The starting design was a helical minibinder of 94 residues, modelled with its second and third helices lying against a bacterial helix-turn-helix transcriptional regulator.

Target sequence: MSMKDLARDPRQVGNLVRRARKKQGLSQSQLGDKAGLRQETISLIETGHPAAKLQTILGILAALDLELRIVPRSKGQAADIEEIF

Starting design: SEEEEARKPPEEREFLHGTLEEFDDRMNELLDAVEAQYSLSAAQSSAILEVVAEGTLKLASQLRRAKSKREMKIALARSIPSVVRQVKAILAAN

A model of the two together, with the target as the first chain:
Amino acid sequence: MSMKDLARDPRQVGNLVRRARKKQGLSQSQLGDKAGLRQETISLIETGHPAAKLQTILGILAALDLELRIVPRSKGQAADIEEIF
Amino acid sequence: SEEEEARKPPEEREFLHGTLEEFDDRMNELLDAVEAQYSLSAAQSSAILEVVAEGTLKLASQLRRAKSKREMKIALARSIPSVVRQVKAILAAN
């Protein structure tokens, strides 16, 4: 999994939404229509505005045929010190 | 407002949507450049994102009230330098 696929903060989430929208060939206005949101709301999410509501993000993801999954944080060191034992 | 946007001729509504998306393209380029060039504090990052959000909302309002494509072009041309100046001020405050 590359660093560009991470969703650890609003900016990263926004970048993922933007990439997914573009991959589907949708304008921001078209995504807004699908999600029931104004274009500027799509803009705020895609640039990572920190006050974005979870409900709004989930609605956009659903419009893109995406869902959230909760997984363990993937990044560790090259070797975990505890594994030495 | 959404009502003001809906009352525009279809060609002007499409131009409005394209203009706002162009602004966002420029904002993403700005954010990418700043993040690549600076080690931002959490406070700086939050402040910069607020400036961008305020610029987006202000431009959207101006585009909805604009009476012509020319007024929309002028609003875009003014909005980008305004955001850039504010971002530079945040970067210089350290």
């Amino acid at each position: 999994m590359s660093m560009k696929d991470l969703a650890r903060d609003p900016r990263q989430v926004g970048n993922l939404v933007r990439r997914a929208r573009k991959k589907q060939g949708l304008s921001q206005s078209q995504l807004g229509d699908k999600a029931g949101l104004r274009q500027e709301t799509i803009s705020l999410i895609e640039t990572g505005h920190p006050a974005a509501k979870l409900q709004t993000i989930l609605g956009i993801l659903a419009a893109l045929d995406l869902e959230l999954r909760i997984v363990p944080r993937s990044k560790g060191q090259a070797a975990d010190i505890e594994e030495i034992f | 407002s959404e009502e003001e946007e809906a009352r525009k001729p279809p060609e002007e509504r499409e131009f409005l949507h394209g203009t706002l998306e162009e602004f966002d393209d420029r904002m993403n380029e700005l954010l990418d450049a700043v993040e690549a060039q600076y080690s931002l504090s959490a406070a700086q990052s939050s402040a910069i994102l607020e400036v961008v959000a305020e610029g987006t909302l202000k431009l959207a309002s101006q585009l909805r009230r604009a009476k012509s494509k020319r007024e929309m072009k002028i609003a875009l041309a003014r909005s980008i330098p305004s955001v850039v100046r504010q971002v530079k001020a945040i970067l210089a405050a350290n």

All structures and effects on binding described here came from computational prediction, not from laboratory measurement.

On helix 2, the binder's acidic E21, D25, D32 and E35 met a basic stretch of the target formed by R11, R18, R21 and K22, while binder H17 and D24 made hydrogen bonds nearby. Helix 3 laid mostly nonpolar side chains over target E40, L44, T47, H49 and P50. Further salt bridges joined binder E2 to target R38 and binder R64 to target E40. Each mutant was made from, and compared with, the best design so far, called the working design.

## Mutant 1: D25K and L57F

The sequence containing D25K and L57F was predicted to bind far more loosely, and could not be placed reliably on the target. D25 had formed salt bridges with target R18 and K22, which would probably repel a lysine. L57 had rested on target E40 and L44, where a ring might not fit. Either swap could have been responsible, and neither was kept.

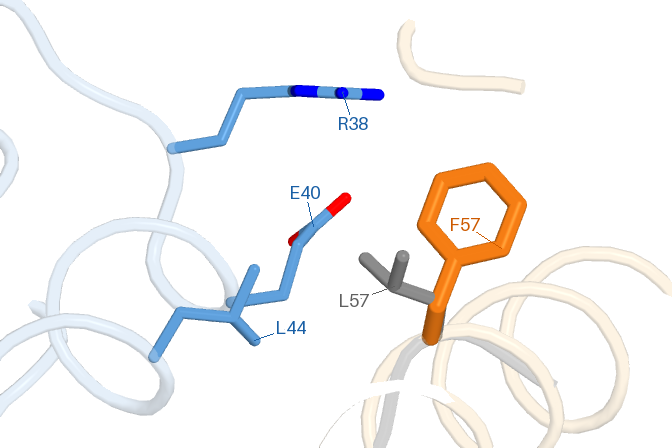
L57F overlaid on the earlier pose near target R38, E40 and L44, with the old side chain gray, the new one orange and target residues blue. Here and below, any dashes link polar atoms that lie close in one sampled model; the text follows the consensus of the predictions, so the two can differ.

## Mutant 2: N28K

With N28K, the binder ranked alongside the working design in predicted binding, and the swap was not adopted. Lysine still lay against target R18, now bringing like charges together, but gave up the asparagine's hydrogen bond to target R11. The salt bridge from binder D25 to target K22 also disappeared, suggesting that neither link was essential.

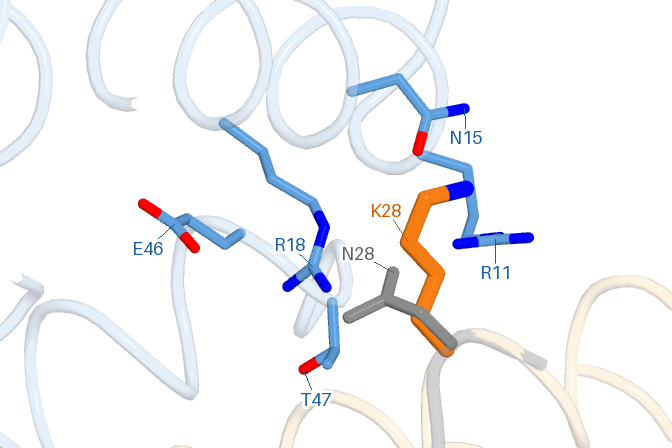
N28K among target R11, N15, R18, E46 and T47.

## Mutant 3: N28V

Taken alone, N28V was predicted to tighten binding, and this mutant became the working design. Valine also gave up the hydrogen bond to target R11 and stayed against R18, while binder L49 gained contact with target R11. A small uncharged group may suit the hydrocarbon stem of R18 better than an amide or another positive charge.

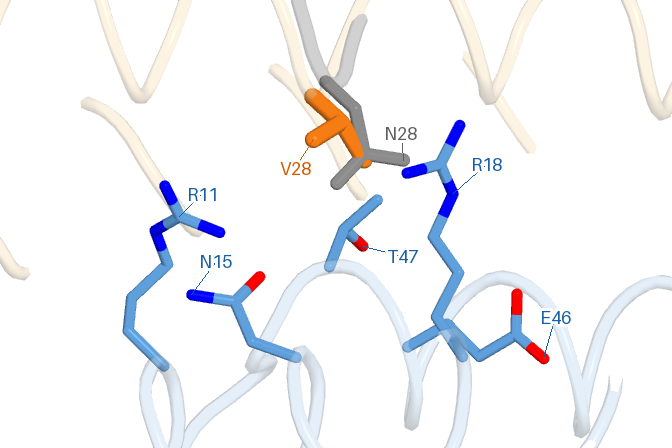
N28V among target R11, N15, R18, E46 and T47.

## Mutant 4: K69P

The swap modelled here was K69P, and it appeared to leave binding unaffected. Neither residue made lasting contact with the target from this position in helix 4. Proline can disrupt a helix, but any disturbance seemingly spared the interface. The working design retained lysine.

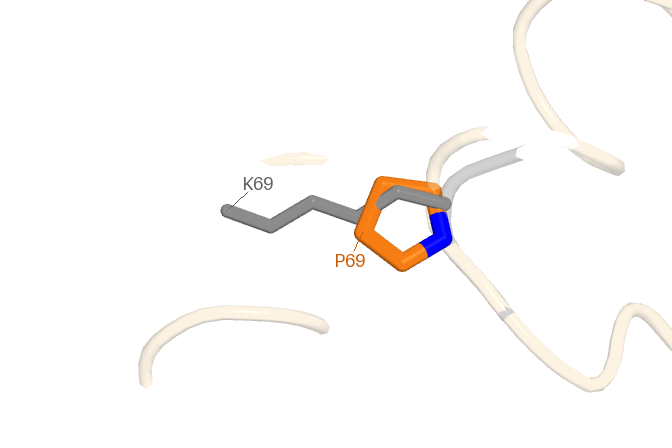
K69P, with no target residue near enough to be drawn.

## Mutant 5: D24L and R64H

The mutant with D24L and R64H showed greatly reduced binding in the prediction, which gave no dependable arrangement of the complex. Leucine could not reproduce the hydrogen bonds from D24 to target Q28 and S43. Histidine, shorter and mostly neutral, would be unlikely to maintain the salt bridge from R64 to target E40. The two effects could not be separated.

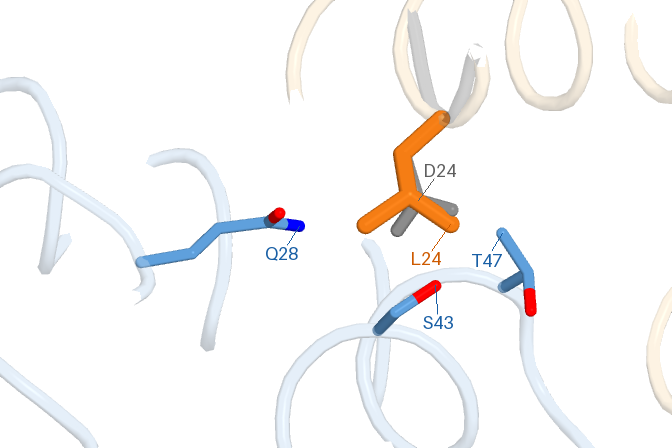
D24L overlaid on the earlier pose near target Q28, S43 and T47.

## Mutant 6: E35G

The E35G mutant was a weaker predicted binder than the working design. Glycine removed the salt bridge to target R11, and binder L49 lost its contact with that arginine too. The glutamate may have held R11 in position, although glycine could also have loosened helix 2.

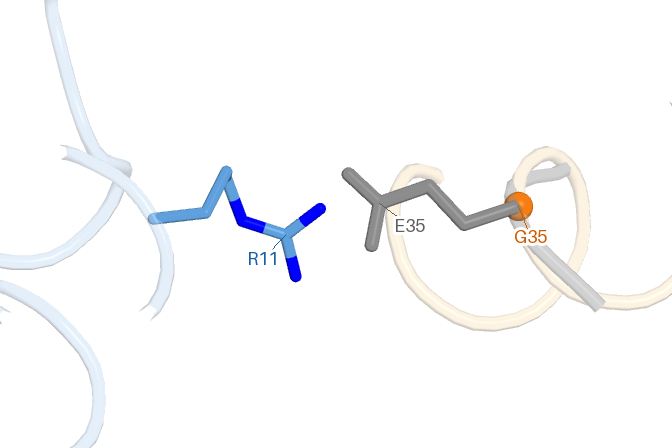
E35G beside target R11.

## Mutant 7: E21S and L31N

The sequence containing E21S and L31N was computed to bind far more loosely, with no well-defined position on the target. E21 had paired with target R21 and hydrogen-bonded to the backbone of Q28, while L31 had leaned on target R11 and T47. Serine lacks the reach and charge of glutamate, and asparagine is far more polar than leucine, so both may have contributed.

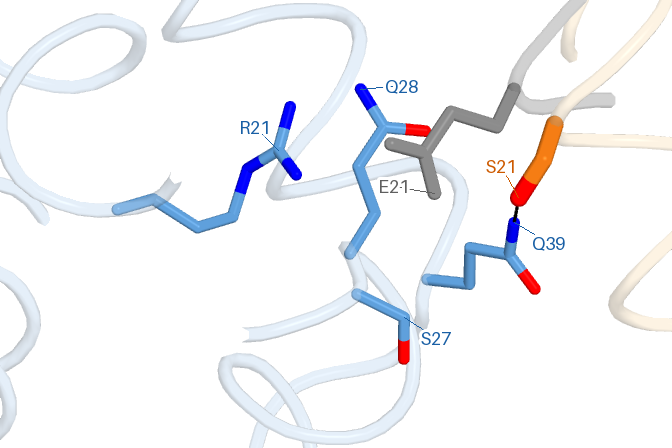
E21S near target R21, S27, Q28 and Q39.

## Mutant 8: L49I

With L49I, the binder fell far below the working design in predicted binding, and its placement became uncertain. L49, on helix 3, had fitted against target R11 and P50. Isoleucine is the same size and similarly nonpolar but branches nearer the backbone, which suggests that shape mattered here.

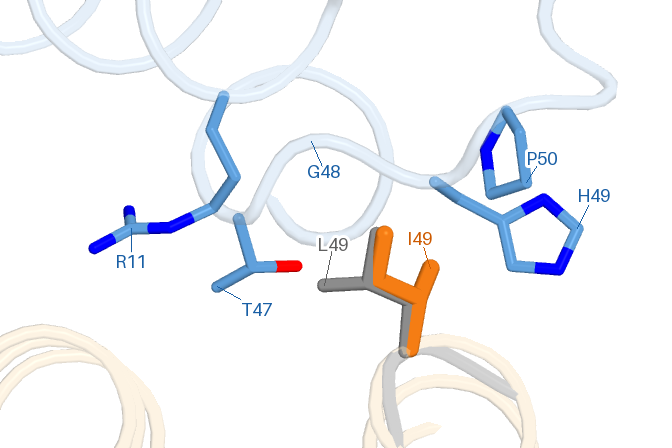
L49I overlaid on the earlier pose near target R11, T47, G48, H49 and P50.

## Mutant 9: H17M and M27R

Taken together, H17M and M27R were predicted to weaken binding greatly, leaving no credible complex. H17 had contacted target S29 and Q39 through both packing and hydrogen bonds, whereas M27 had only grazed target T47. The cause may have been the loss of the polar ring, a new positive charge near a basic surface, or both.

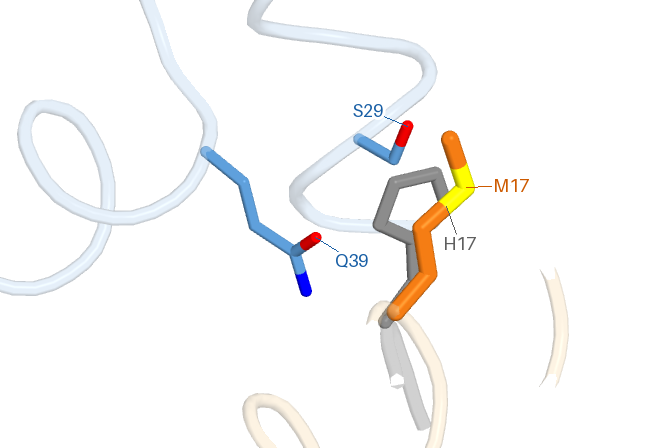
H17M beside target S29 and Q39.

## Mutant 10: D24E

Modelling D24E indicated enhanced binding, and the swap entered the working design. Longer by one methylene group, glutamate preserved the hydrogen bonds to target Q28 and S43 and also formed salt bridges with R18 and R21. These gains apparently outweighed its continued closeness to the target's acidic E46, along with the loss of contact between binder D25 and target K22 and between binder L31 and target T47.

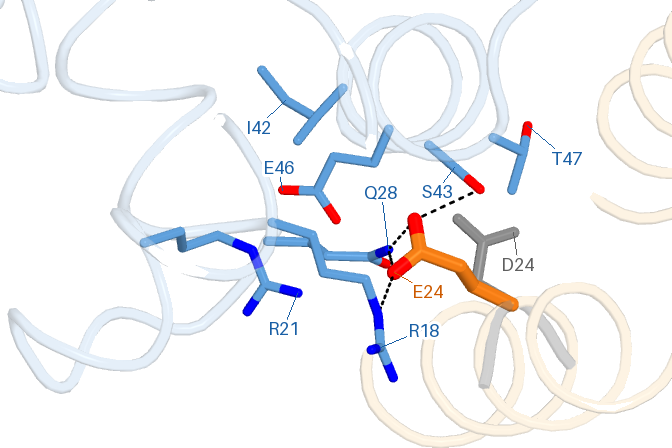
D24E among target R18, R21, Q28, S43, E46 and T47.

## Mutant 11: L31A

The L31A mutant showed sharply reduced predicted binding and could not be reliably positioned. In the working design, L31 had still rested against target R11. Alanine was probably too short to cover the arginine's stem, a role that the size of the loss suggests was important.

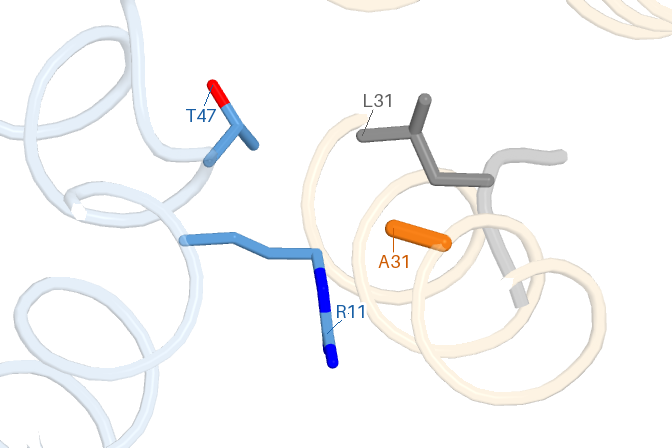
L31A beside target R11 and T47.

## Mutant 12: D25H and V52M

The mutant carrying D25H and V52M was a much weaker binder by prediction, with no clear seat on the target. Histidine removed the negative charge that had paired with target R18, and methionine may have crowded the spot where V52 met target T47. Neither swap was tested alone.

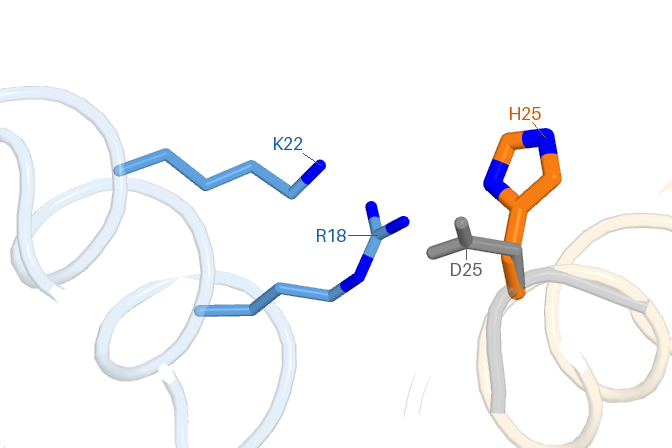
D25H overlaid on the earlier pose near target R18 and K22.

## Mutant 13: E24S and E50M

The sequence containing E24S and E50M was predicted to bind more tightly, and both swaps were carried forward. Serine gave up the salt bridges to target R18 and R21, but kept the hydrogen bonds to Q28 and S43 without placing a negative charge beside E46. On helix 3, methionine settled against target H49 and P50, which E50 had scarcely reached. Binder L31 regained target T47, while binder E35 lost its packing against target R11 but kept the salt bridge. Less repulsion, better nonpolar contact or both could explain the gain.

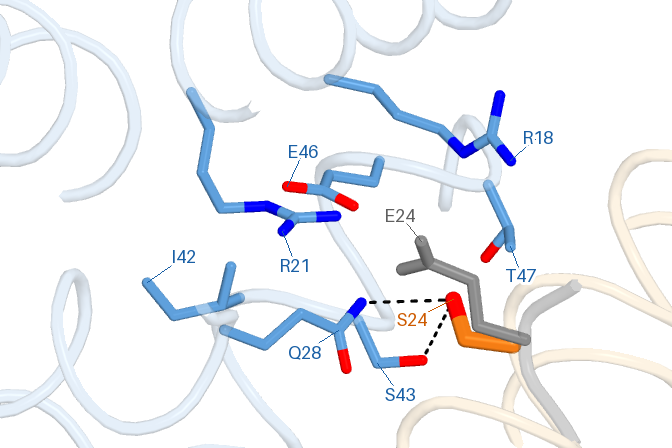
E24S among target R18, R21, Q28, S43, E46 and T47.

## Mutant 14: S1N and L20R

With S1N and L20R, predicted binding dropped far below that of the working design, and no trustworthy complex emerged. S1, at the tip of the chain, had only brushed target R38, whereas L20 had sat against target Q39 and E40. Putting a long, charged arginine into that packed site seems the likelier cause, though it was not isolated.

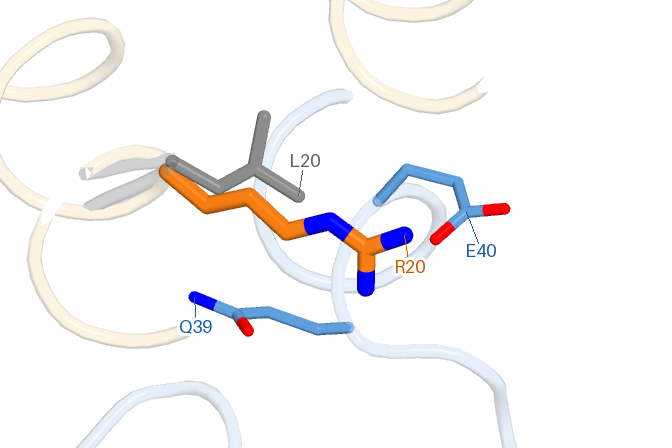
L20R overlaid on the earlier pose near target Q39 and E40.

## Mutant 15: D25I and L49M

As a pair, D25I and L49M were expected from the modelling to make binding much looser. Isoleucine lost the salt bridge to target R18 and found no lasting contact in its place. Methionine still lay on target R11 and P50 and also reached G48. The contacts point toward the missing salt bridge, but the earlier sensitivity of position 49 leaves a role for methionine open.

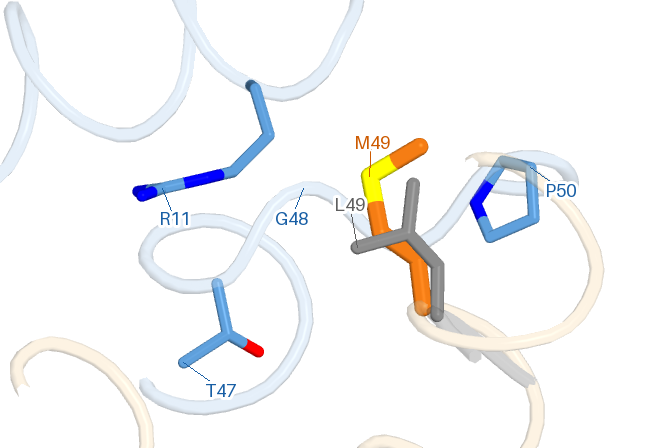
L49M near target R11, T47, G48 and P50.

## Mutant 16: L57F

Here L57F was modelled by itself, and it appeared to impair binding severely, leaving the binder without a reliable position. The rigid ring was probably too bulky for the space leucine had filled against target E40 and L44. This swap might therefore have sufficed to cause the loss in mutant 1, so that result says little about D25K.

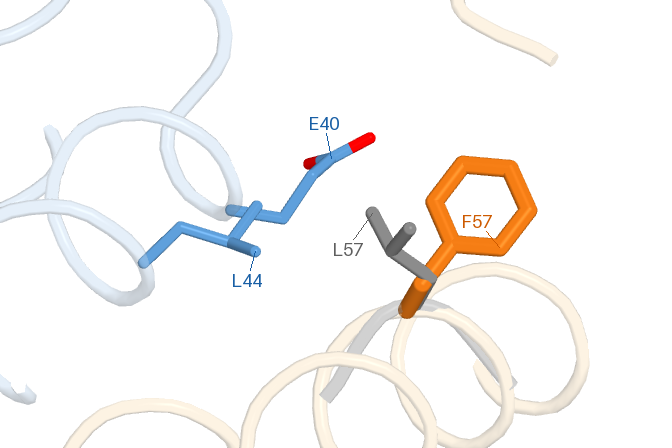
L57F overlaid on the earlier pose near target E40 and L44.

## Mutant 17: T56R

The T56R mutant showed greatly reduced computed binding, and its placement was unresolved. T56, on helix 3, had lain against target E40. Although arginine could in principle pair with that glutamate, there was probably too little room for so long a side chain.

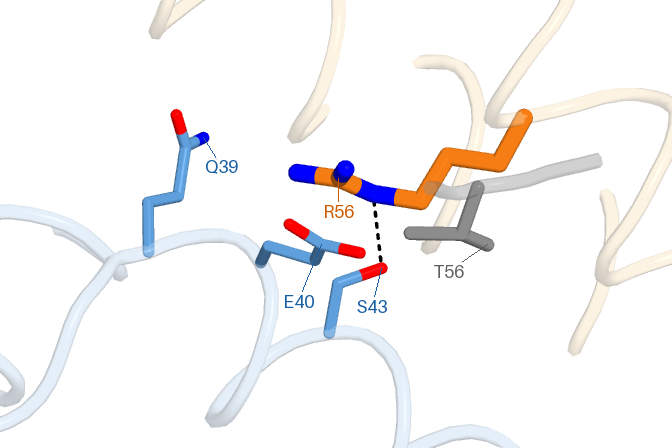
T56R near target Q39, E40 and S43.

## Mutant 18: T56H

The T56H mutant was predicted to be a weaker binder than the working design, though the loss was smaller than with arginine. Histidine exchanged the threonine's contact with target E40 for packing against S43, L44 and T47. These contacts alone do not explain the decline, but both swaps at this position fit a preference for a small residue.

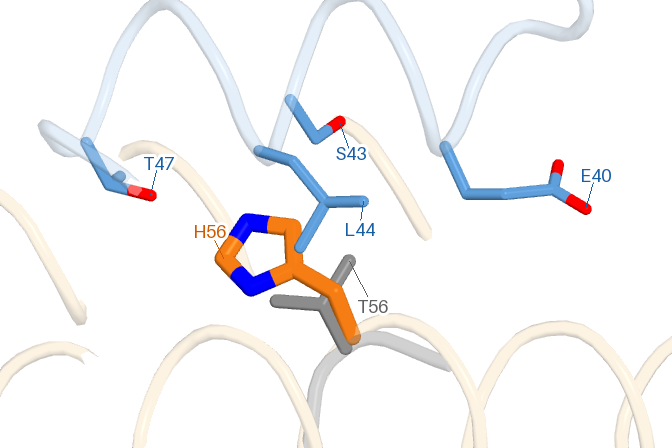
T56H near target E40, S43, L44 and T47.

## The final design and what the target favors

The best design overall was mutant 13, which differed from the start by D24S, N28V and E50M and was predicted to bind far better.

Final design: SEEEEARKPPEEREFLHGTLEEFSDRMVELLDAVEAQYSLSAAQSSAILMVVAEGTLKLASQLRRAKSKREMKIALARSIPSVVRQVKAILAAN

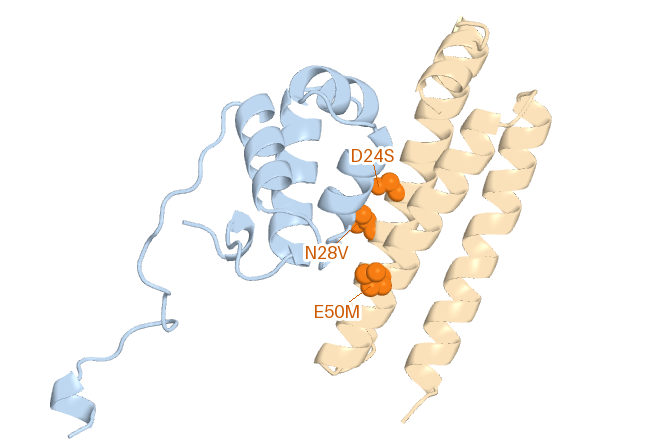
The whole final complex, with the target pale blue, the binder pale orange and the side chains that differ from the start as orange spheres.

The predictions favored acidic side chains on helix 2 facing the target's arginines: E21 for R21, D25 for R18, and D32 and E35 for R11. Of these, only E35 was tested alone. Charge was not needed everywhere, since a small nonpolar valine did best at position 28. At position 24, every favored design had a side chain able to hydrogen-bond to target Q28 and S43. The best combined serine there with methionine at position 50, covering target H49 and P50.

Closely fitted packing appeared to carry much of the interface. The predictions favored leucine at position 31 against target R11 and T47, at 49 against R11 and P50, and at 57 against E40 and L44, with a compact threonine at 56. Binder H17, L20, V52 and R64 also seemed worth keeping, though they were changed only in pairs. The predictions argued against shortening L31, moving the branch of L49, enlarging T56 or L57, and removing the charge that E35 presented to target R11.